# Substitutions in a nanobody against an Acidilobus plasmid stabilization protein

Target, a plasmid stabilization protein from Acidilobus (possibly one domain of it): MSAYKHEAVVRESFEKTFRKLEDEVKERVRKRVEELLQGQAFWKPLRGPLRGLKATRVGKWRIIFSDKKPCVIDLLYLSPRETAYERL

Starting nanobody: QVQLQESGGGLVQAGGSLRLSCAASEHLSSGWAMGWFRQAPGKEREFVAAIRWGSGRTYYADSVKGRFTISRDNAKRTQYLQMSSLKPEDTAVYYCAALFLSLNPGDPSSADYWGQGTQVTVSS

Backbone model:
């Protein structure tokens, strides 16, 4: 079974956060995005206000994305892990 | 981690042509763009051209539109800059760049990896 390729679409907030990361963290985020584009990343669906979106973790960070459009991974947010938002 | 190898620079008379090549050490996904920036002595590095690796969408600085063409060969992990109608003002060191998740591939601050540069000299 061959890997499925997706197109990446990036939102401004994602890019701005990504560009400010330390090089080691940038590399890990990049590799996780590559895994998403090939359909090989582990992810979890989000609940509550972010219902319909998905997340995958990279250390303390989460990549929040949408794959609703065929063959597109829409990279919305790169956010630090926070327990406070889960109490909503 | 991505290494970039430029080739094809040299000396050419005004009105002439050159083809620059840049090979990447790894396969590039659709998250990447590759491009060219150039720097003349005493000037800041400026955008020339870029290509989205997935879609093949191209971008050009106004100063090179109609004269330069960027292309890619996915199988060879190589991008090419065909330069035609060269002018003395095109004289510079040309740098290959690889840009991951860049909204504006014309912004050198969004480049993740750079080649070492190749000199292009256009004599009058």

The site combines a helical face of the target, including Glu15, Phe18, Arg19, Arg30, Val33 and Glu34, with strand residues Glu7, Ala8, Val10 and Leu75 and loop residues Lys5 and His6. All structures and outcomes here are computed, not measured. Numbering runs sequentially along each chain, without an antibody scheme. Every substitution is in the nanobody, and each mutant is compared with the parent sequence, the best design up to that point.

1. Phe100Trp/Leu101Trp/Ser102Lys/Asp112Val is expected to hurt greatly. In the parent's CDR3, Phe100 lies against target Phe18, Arg30, Val33 and Glu34, and Leu101 against target Val10, Phe14, Val33 and Leu75. The mutant cannot be placed reliably. Tryptophans may overfill this largely hydrophobic surface, although the charge changes at peripheral positions 102 and 112 could contribute.

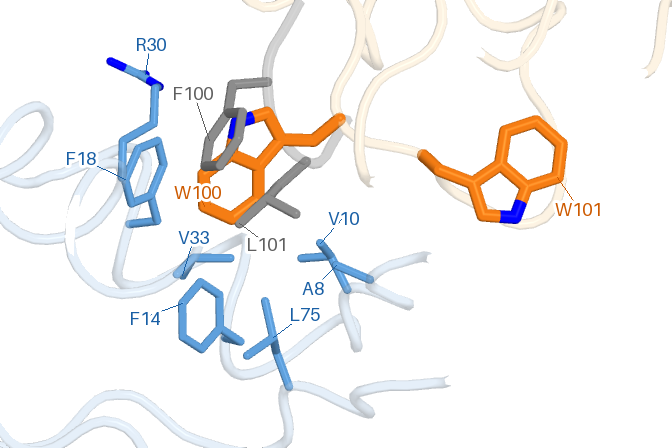
Phe100Trp and Leu101Trp near target Val10, Phe14, Phe18 and Val33, with old side chains gray, new ones orange and target residues blue. The close-ups each come from a single predicted structure, whose polar contacts are dashed; the text counts only contacts that most of the models share.

2. Leu101Gly/Leu103Asn/Asp107Asn/Ser110Ala should also hurt badly. Leu103 normally rests against target Val10, Glu12 and Glu15, whereas positions 107 and 110 make little or no contact. No dependable complex emerges, plausibly because both leucines' nonpolar surfaces are lost.

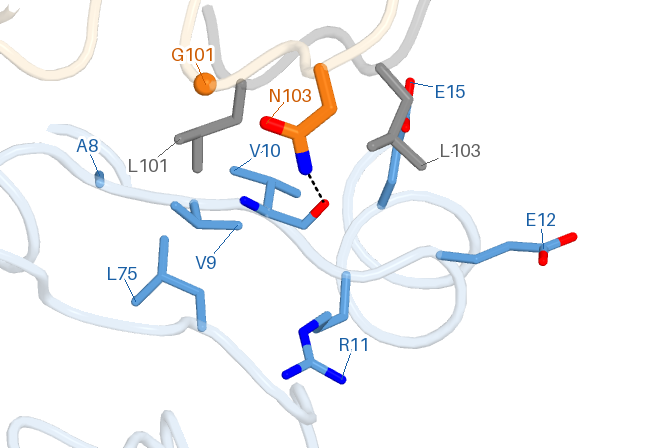
Leu101Gly and Leu103Asn near target Val10, Glu12, Glu15 and Leu75.

3. Gly31Thr is expected to make little difference. In CDR1, a glycine that grazes target Leu37 becomes a threonine hydrogen-bonded to target Glu34. Nanobody Tyr113 gains a bond to target Glu27, but Leu101 loses contact with target Phe14. The changes may offset one another, and the parent sequence stays.

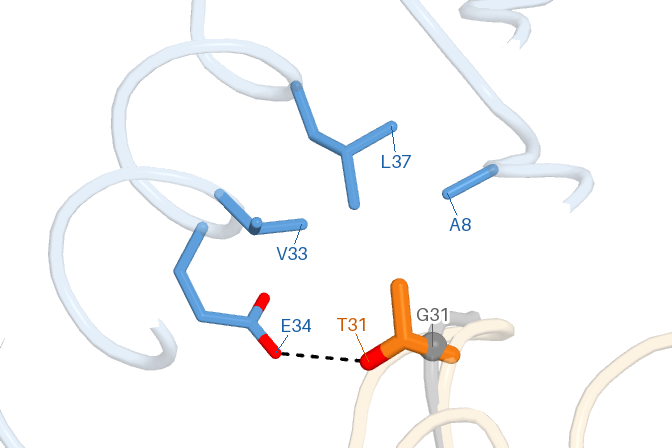
Gly31Thr near target Glu34 and Leu37.

4. Phe100Ile is expected to hurt severely on its own, and its binding mode is uncertain. Isoleucine is hydrophobic but branched and shorter, so it probably cannot replace a flat ring between target Phe18 and Arg30.

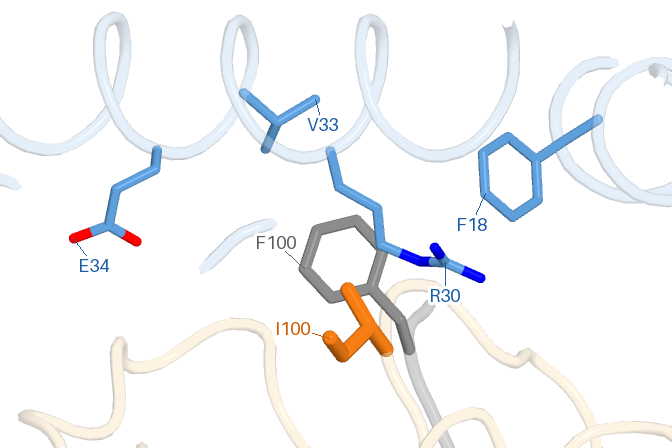
Phe100Ile near target Phe18, Arg30, Val33 and Glu34.

5. For Phe100Val/Leu103Gly, the prediction is again that the change hurts greatly. No reliable arrangement is found. Valine likely shares isoleucine's shortcoming, while glycine removes the side chain beside target Glu12 and Glu15.

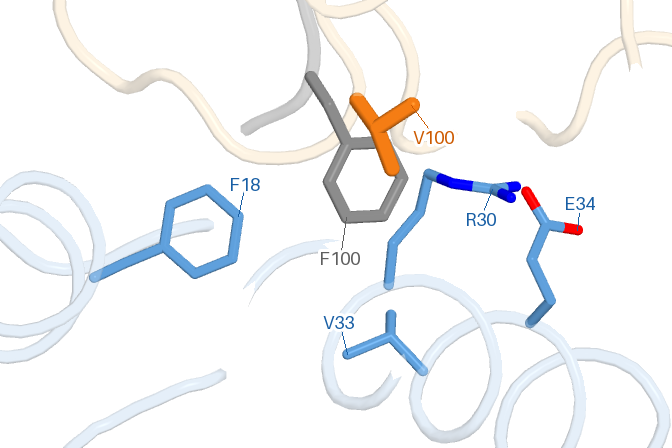
Phe100Val near target Phe18, Arg30 and Val33.

6. Phe100Trp/Leu103Met is expected to hurt badly, leaving the complex unresolved. Tryptophan preserves aromatic character, but its fused rings may be too large beside target Phe18 and Val33. The flexible methionine's share of the effect is unknown.

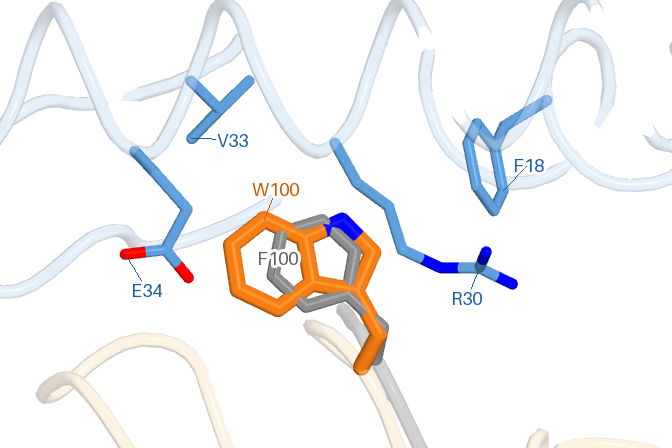
Phe100Trp near target Phe18, Arg30, Val33 and Glu34.

7. Tyr113Pro should be roughly neutral. Tyrosine's hydrogen bond to target Arg30 disappears, and proline makes no lasting contact, so that bond appears dispensable. The parent sequence is retained.

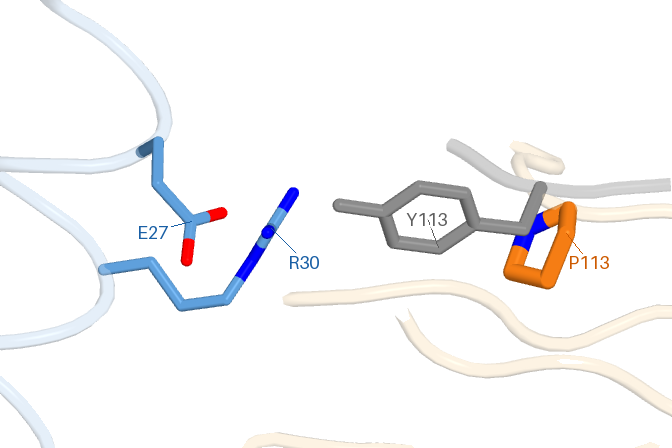
Tyr113Pro near target Glu27 and Arg30.

8. Ser30Gly is expected to help. Serine bonds to the backbone of target His6, whereas glycine forms a backbone-to-backbone hydrogen bond with target Ala8. Its flexibility may let CDR1 settle against the strand. Nanobody Ser55 also gains a bond to target Glu7, although Leu103 leaves target Val10. This mutant becomes the parent sequence.

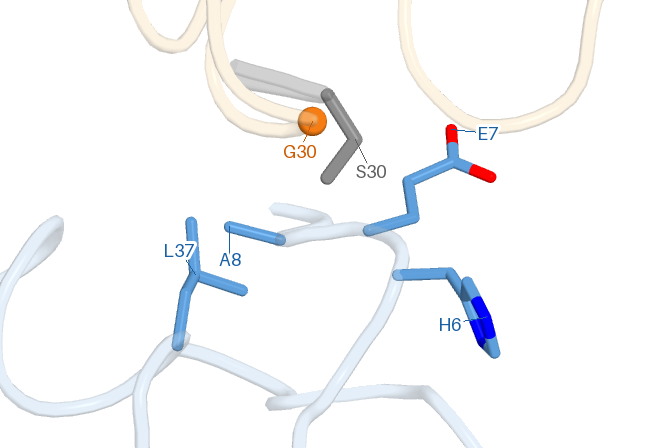
Ser30Gly near target His6, Glu7 and Ala8.

9. Gly54Lys/Leu101Phe is predicted to hurt greatly and yields no trustworthy placement. Gly54, in CDR2, only brushes target His6, and lysine would bring positive charge toward target Lys5. Phenylalanine may also be too bulky for leucine's place among target Phe14, Val33 and Leu75.

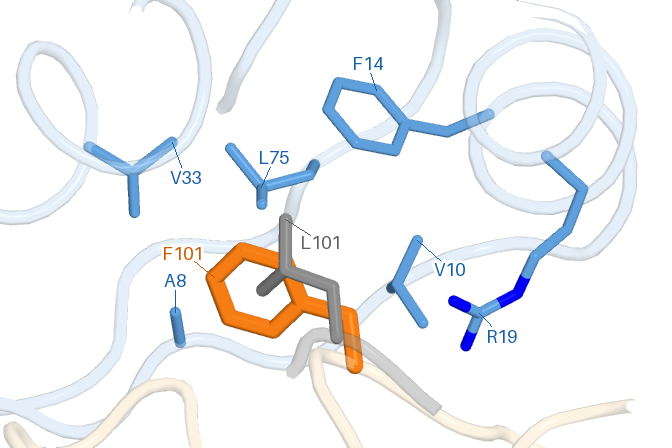
Leu101Phe near target Phe14, Val33 and Leu75.

10. Gly30Asp/Gly54Tyr/Leu101Ile/Leu103Pro is expected to hurt heavily. With no credible complex, the cause remains open. Aspartate could disturb the backbone pairing with target Ala8, isoleucine reshapes a hydrophobic contact, and proline lacks the amide hydrogen that position 103 may donate to target Glu15.

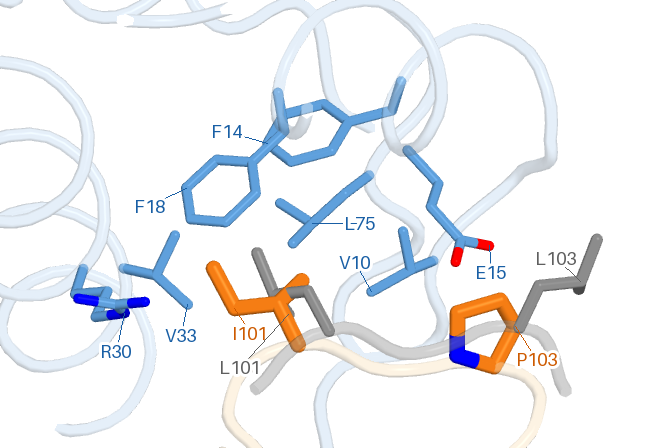
Leu101Ile and Leu103Pro near target Val10, Phe14, Glu15 and Val33.

11. Phe100Tyr/Leu103Ala is expected to help. Tyrosine keeps the ring against target Phe18 and Arg30 and, while leaving Val33, adds hydrogen bonds to Glu34 and the Arg30 backbone. Alanine preserves leucine's contact with target Glu12 and its backbone bond to Glu15. Nanobody Leu101 trades target Phe14 for Val10 and Phe18, Ser110 bonds to target Glu15, and Trp32 loses its hold on target Arg30 and Glu34. The added hydroxyl is an attractive explanation, but neither substitution is isolated. Both are carried forward.

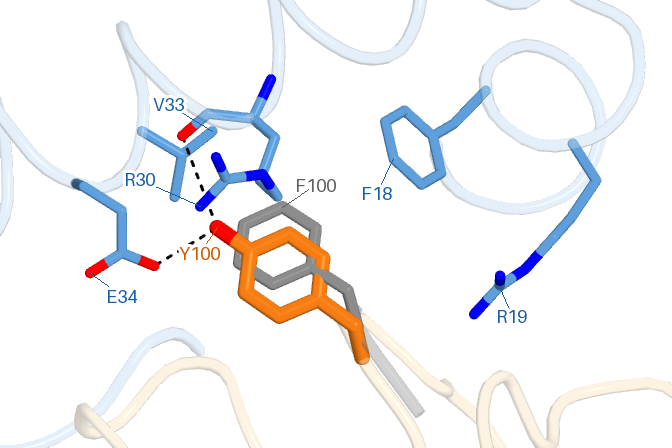
Phe100Tyr near target Phe18, Arg19, Arg30 and Glu34.

12. Ser29Ala/Leu101Phe should hurt considerably, and the mutant has no well-defined position on the target. Alanine cannot make serine's hydrogen bond to target Glu34, and phenylalanine may again crowd the hydrophobic patch. Either could be responsible.

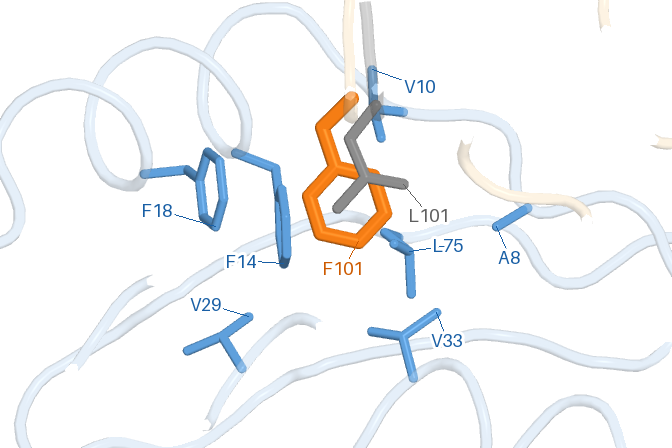
Leu101Phe near target Val10, Phe18, Val33 and Leu75.

13. Gly54Leu/Gly106Ser/Asp107Asn/Pro108Leu is expected to help. Where glycine merely skims target His6, leucine lies along Lys5, His6 and Glu7, whose side chains offer nonpolar surface despite their polar ends. Positions 106 to 108 have no persistent target contact before or after. Leu54 is thus the likeliest contributor, though an effect on CDR3 shape is possible. All four enter the parent sequence.

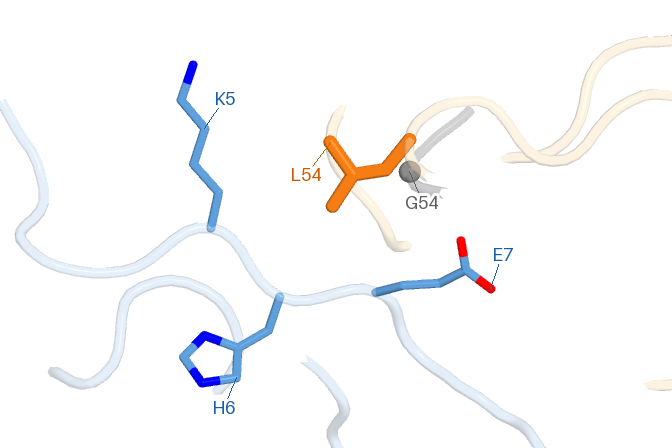
Gly54Leu near target Lys5, His6 and Glu7.

14. Leu101Gly alone is expected to hurt drastically. It removes the side chain that fits among target Val10, Phe18, Val33 and Leu75, and the complex is no longer modelled with confidence. This is direct support for leucine as a hydrophobic anchor.

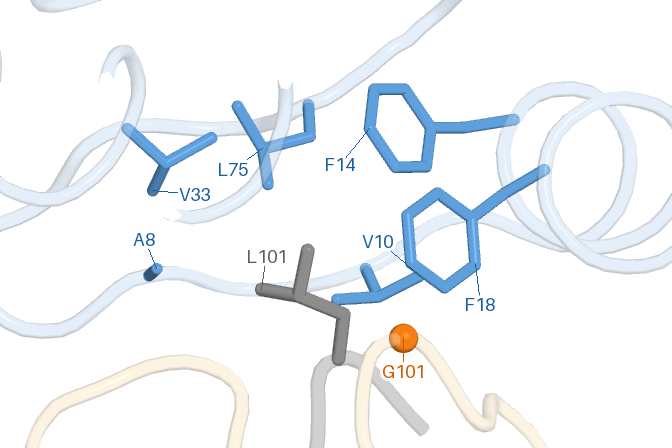
Leu101Gly near target Val10, Phe18, Val33 and Leu75.

15. Gly31Glu/Leu101Ile/Ser109Thr/Ser110Ala is predicted to hurt greatly, with no settled binding mode. Glutamate puts charge near target Ala8 and Leu37, isoleucine branches earlier than leucine, and alanine cannot keep serine's side-chain bond to target Glu15. Ser109 only grazes target Arg19. The individual effects cannot be separated.

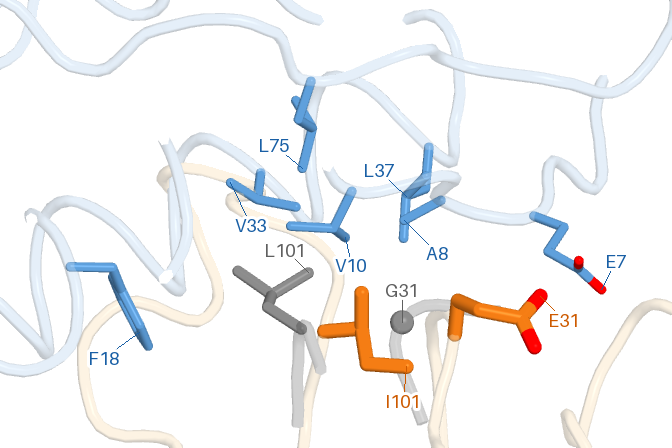
Leu101Ile and Gly31Glu, laid onto the parent's pose, near target Ala8, Val10, Val33 and Leu37.

16. Ser55Asp is expected to hurt greatly. Serine bonds to target Glu7 through both backbone and side chain. Aspartate keeps the backbone bond but sets its negative charge beside the glutamate. Although nanobody Arg52 gains a salt bridge to Glu7, Ser29 and Tyr100 lose their bonds to target Glu34, and Gly30 its pairing with target Ala8. Repulsion probably shifts the interface.

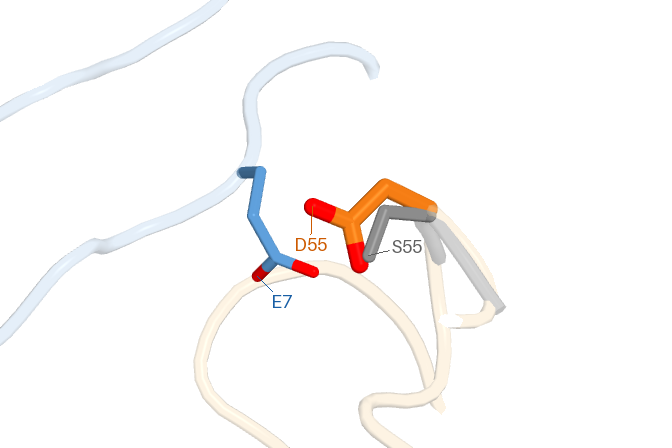
Ser55Asp beside target Glu7.

17. Tyr100Phe/Ser110Ala should hurt greatly as well. The ring stays against target Phe18 and Arg30, and both positions keep their backbone bonds to target Arg19. However, position 100 no longer bonds to target Glu34 or the Arg30 backbone, nor position 110 to target Glu15. Nanobody Ser55 also loses its side-chain bond to target Glu7. Some added hydrophobic contact apparently cannot compensate for removing both hydroxyls.

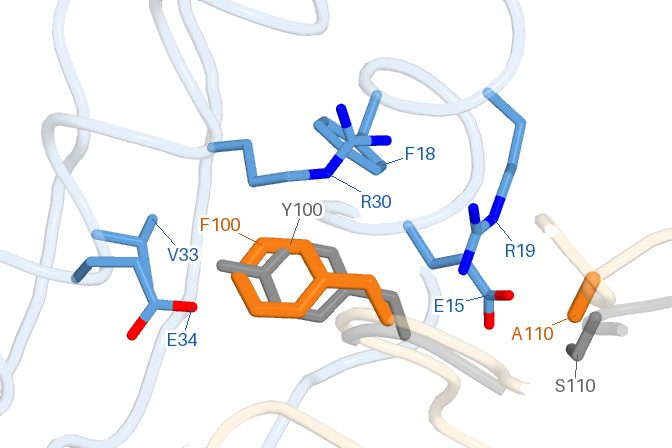
Tyr100Phe and Ser110Ala near target Glu15, Arg19, Arg30 and Glu34.

The best design is mutant 13, which carries Ser30Gly/Gly54Leu/Phe100Tyr/Leu103Ala/Gly106Ser/Asp107Asn/Pro108Leu. It is predicted to be far better than the starting nanobody, with a confidently modelled interface.

Final sequence: QVQLQESGGGLVQAGGSLRLSCAASEHLSGGWAMGWFRQAPGKEREFVAAIRWLSGRTYYADSVKGRFTISRDNAKRTQYLQMSSLKPEDTAVYYCAALYLSANPSNLSSADYWGQGTQVTVSS

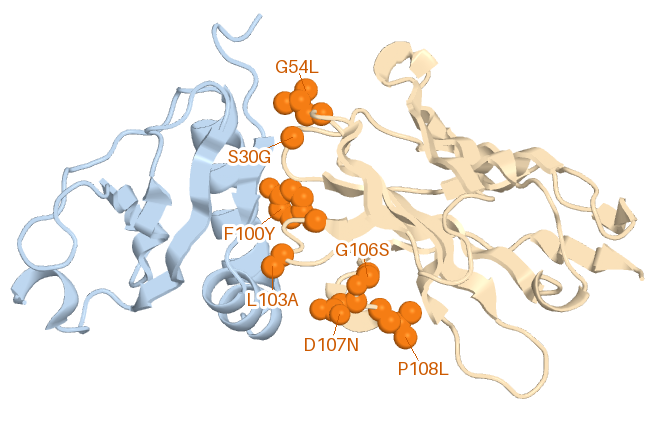
The final complex, with the target pale blue, the nanobody pale orange and side chains that differ from the start as orange spheres.

The predictions favor a hydrophobic center in CDR3, with leucine at 101 among target Val10, Phe18, Val33 and Leu75, and a single aromatic ring at 100, preferably tyrosine, whose hydroxyl can reach target Glu34. Around this center they favor serines at 29, 55 and 110, bonding to target Glu34, Glu7 and Glu15 respectively, and glycine at 30, pairing with the target strand. Leucine suits position 54, alanine suffices at 103, and Asp112 forms a salt bridge with target Arg19.

The clearest things to avoid are isoleucine at 100, glycine at 101 and negative charge at 55. Tryptophan or valine at 100, and tryptophan, phenylalanine or isoleucine at 101, also appear unfavorable, though each is seen only alongside other substitutions.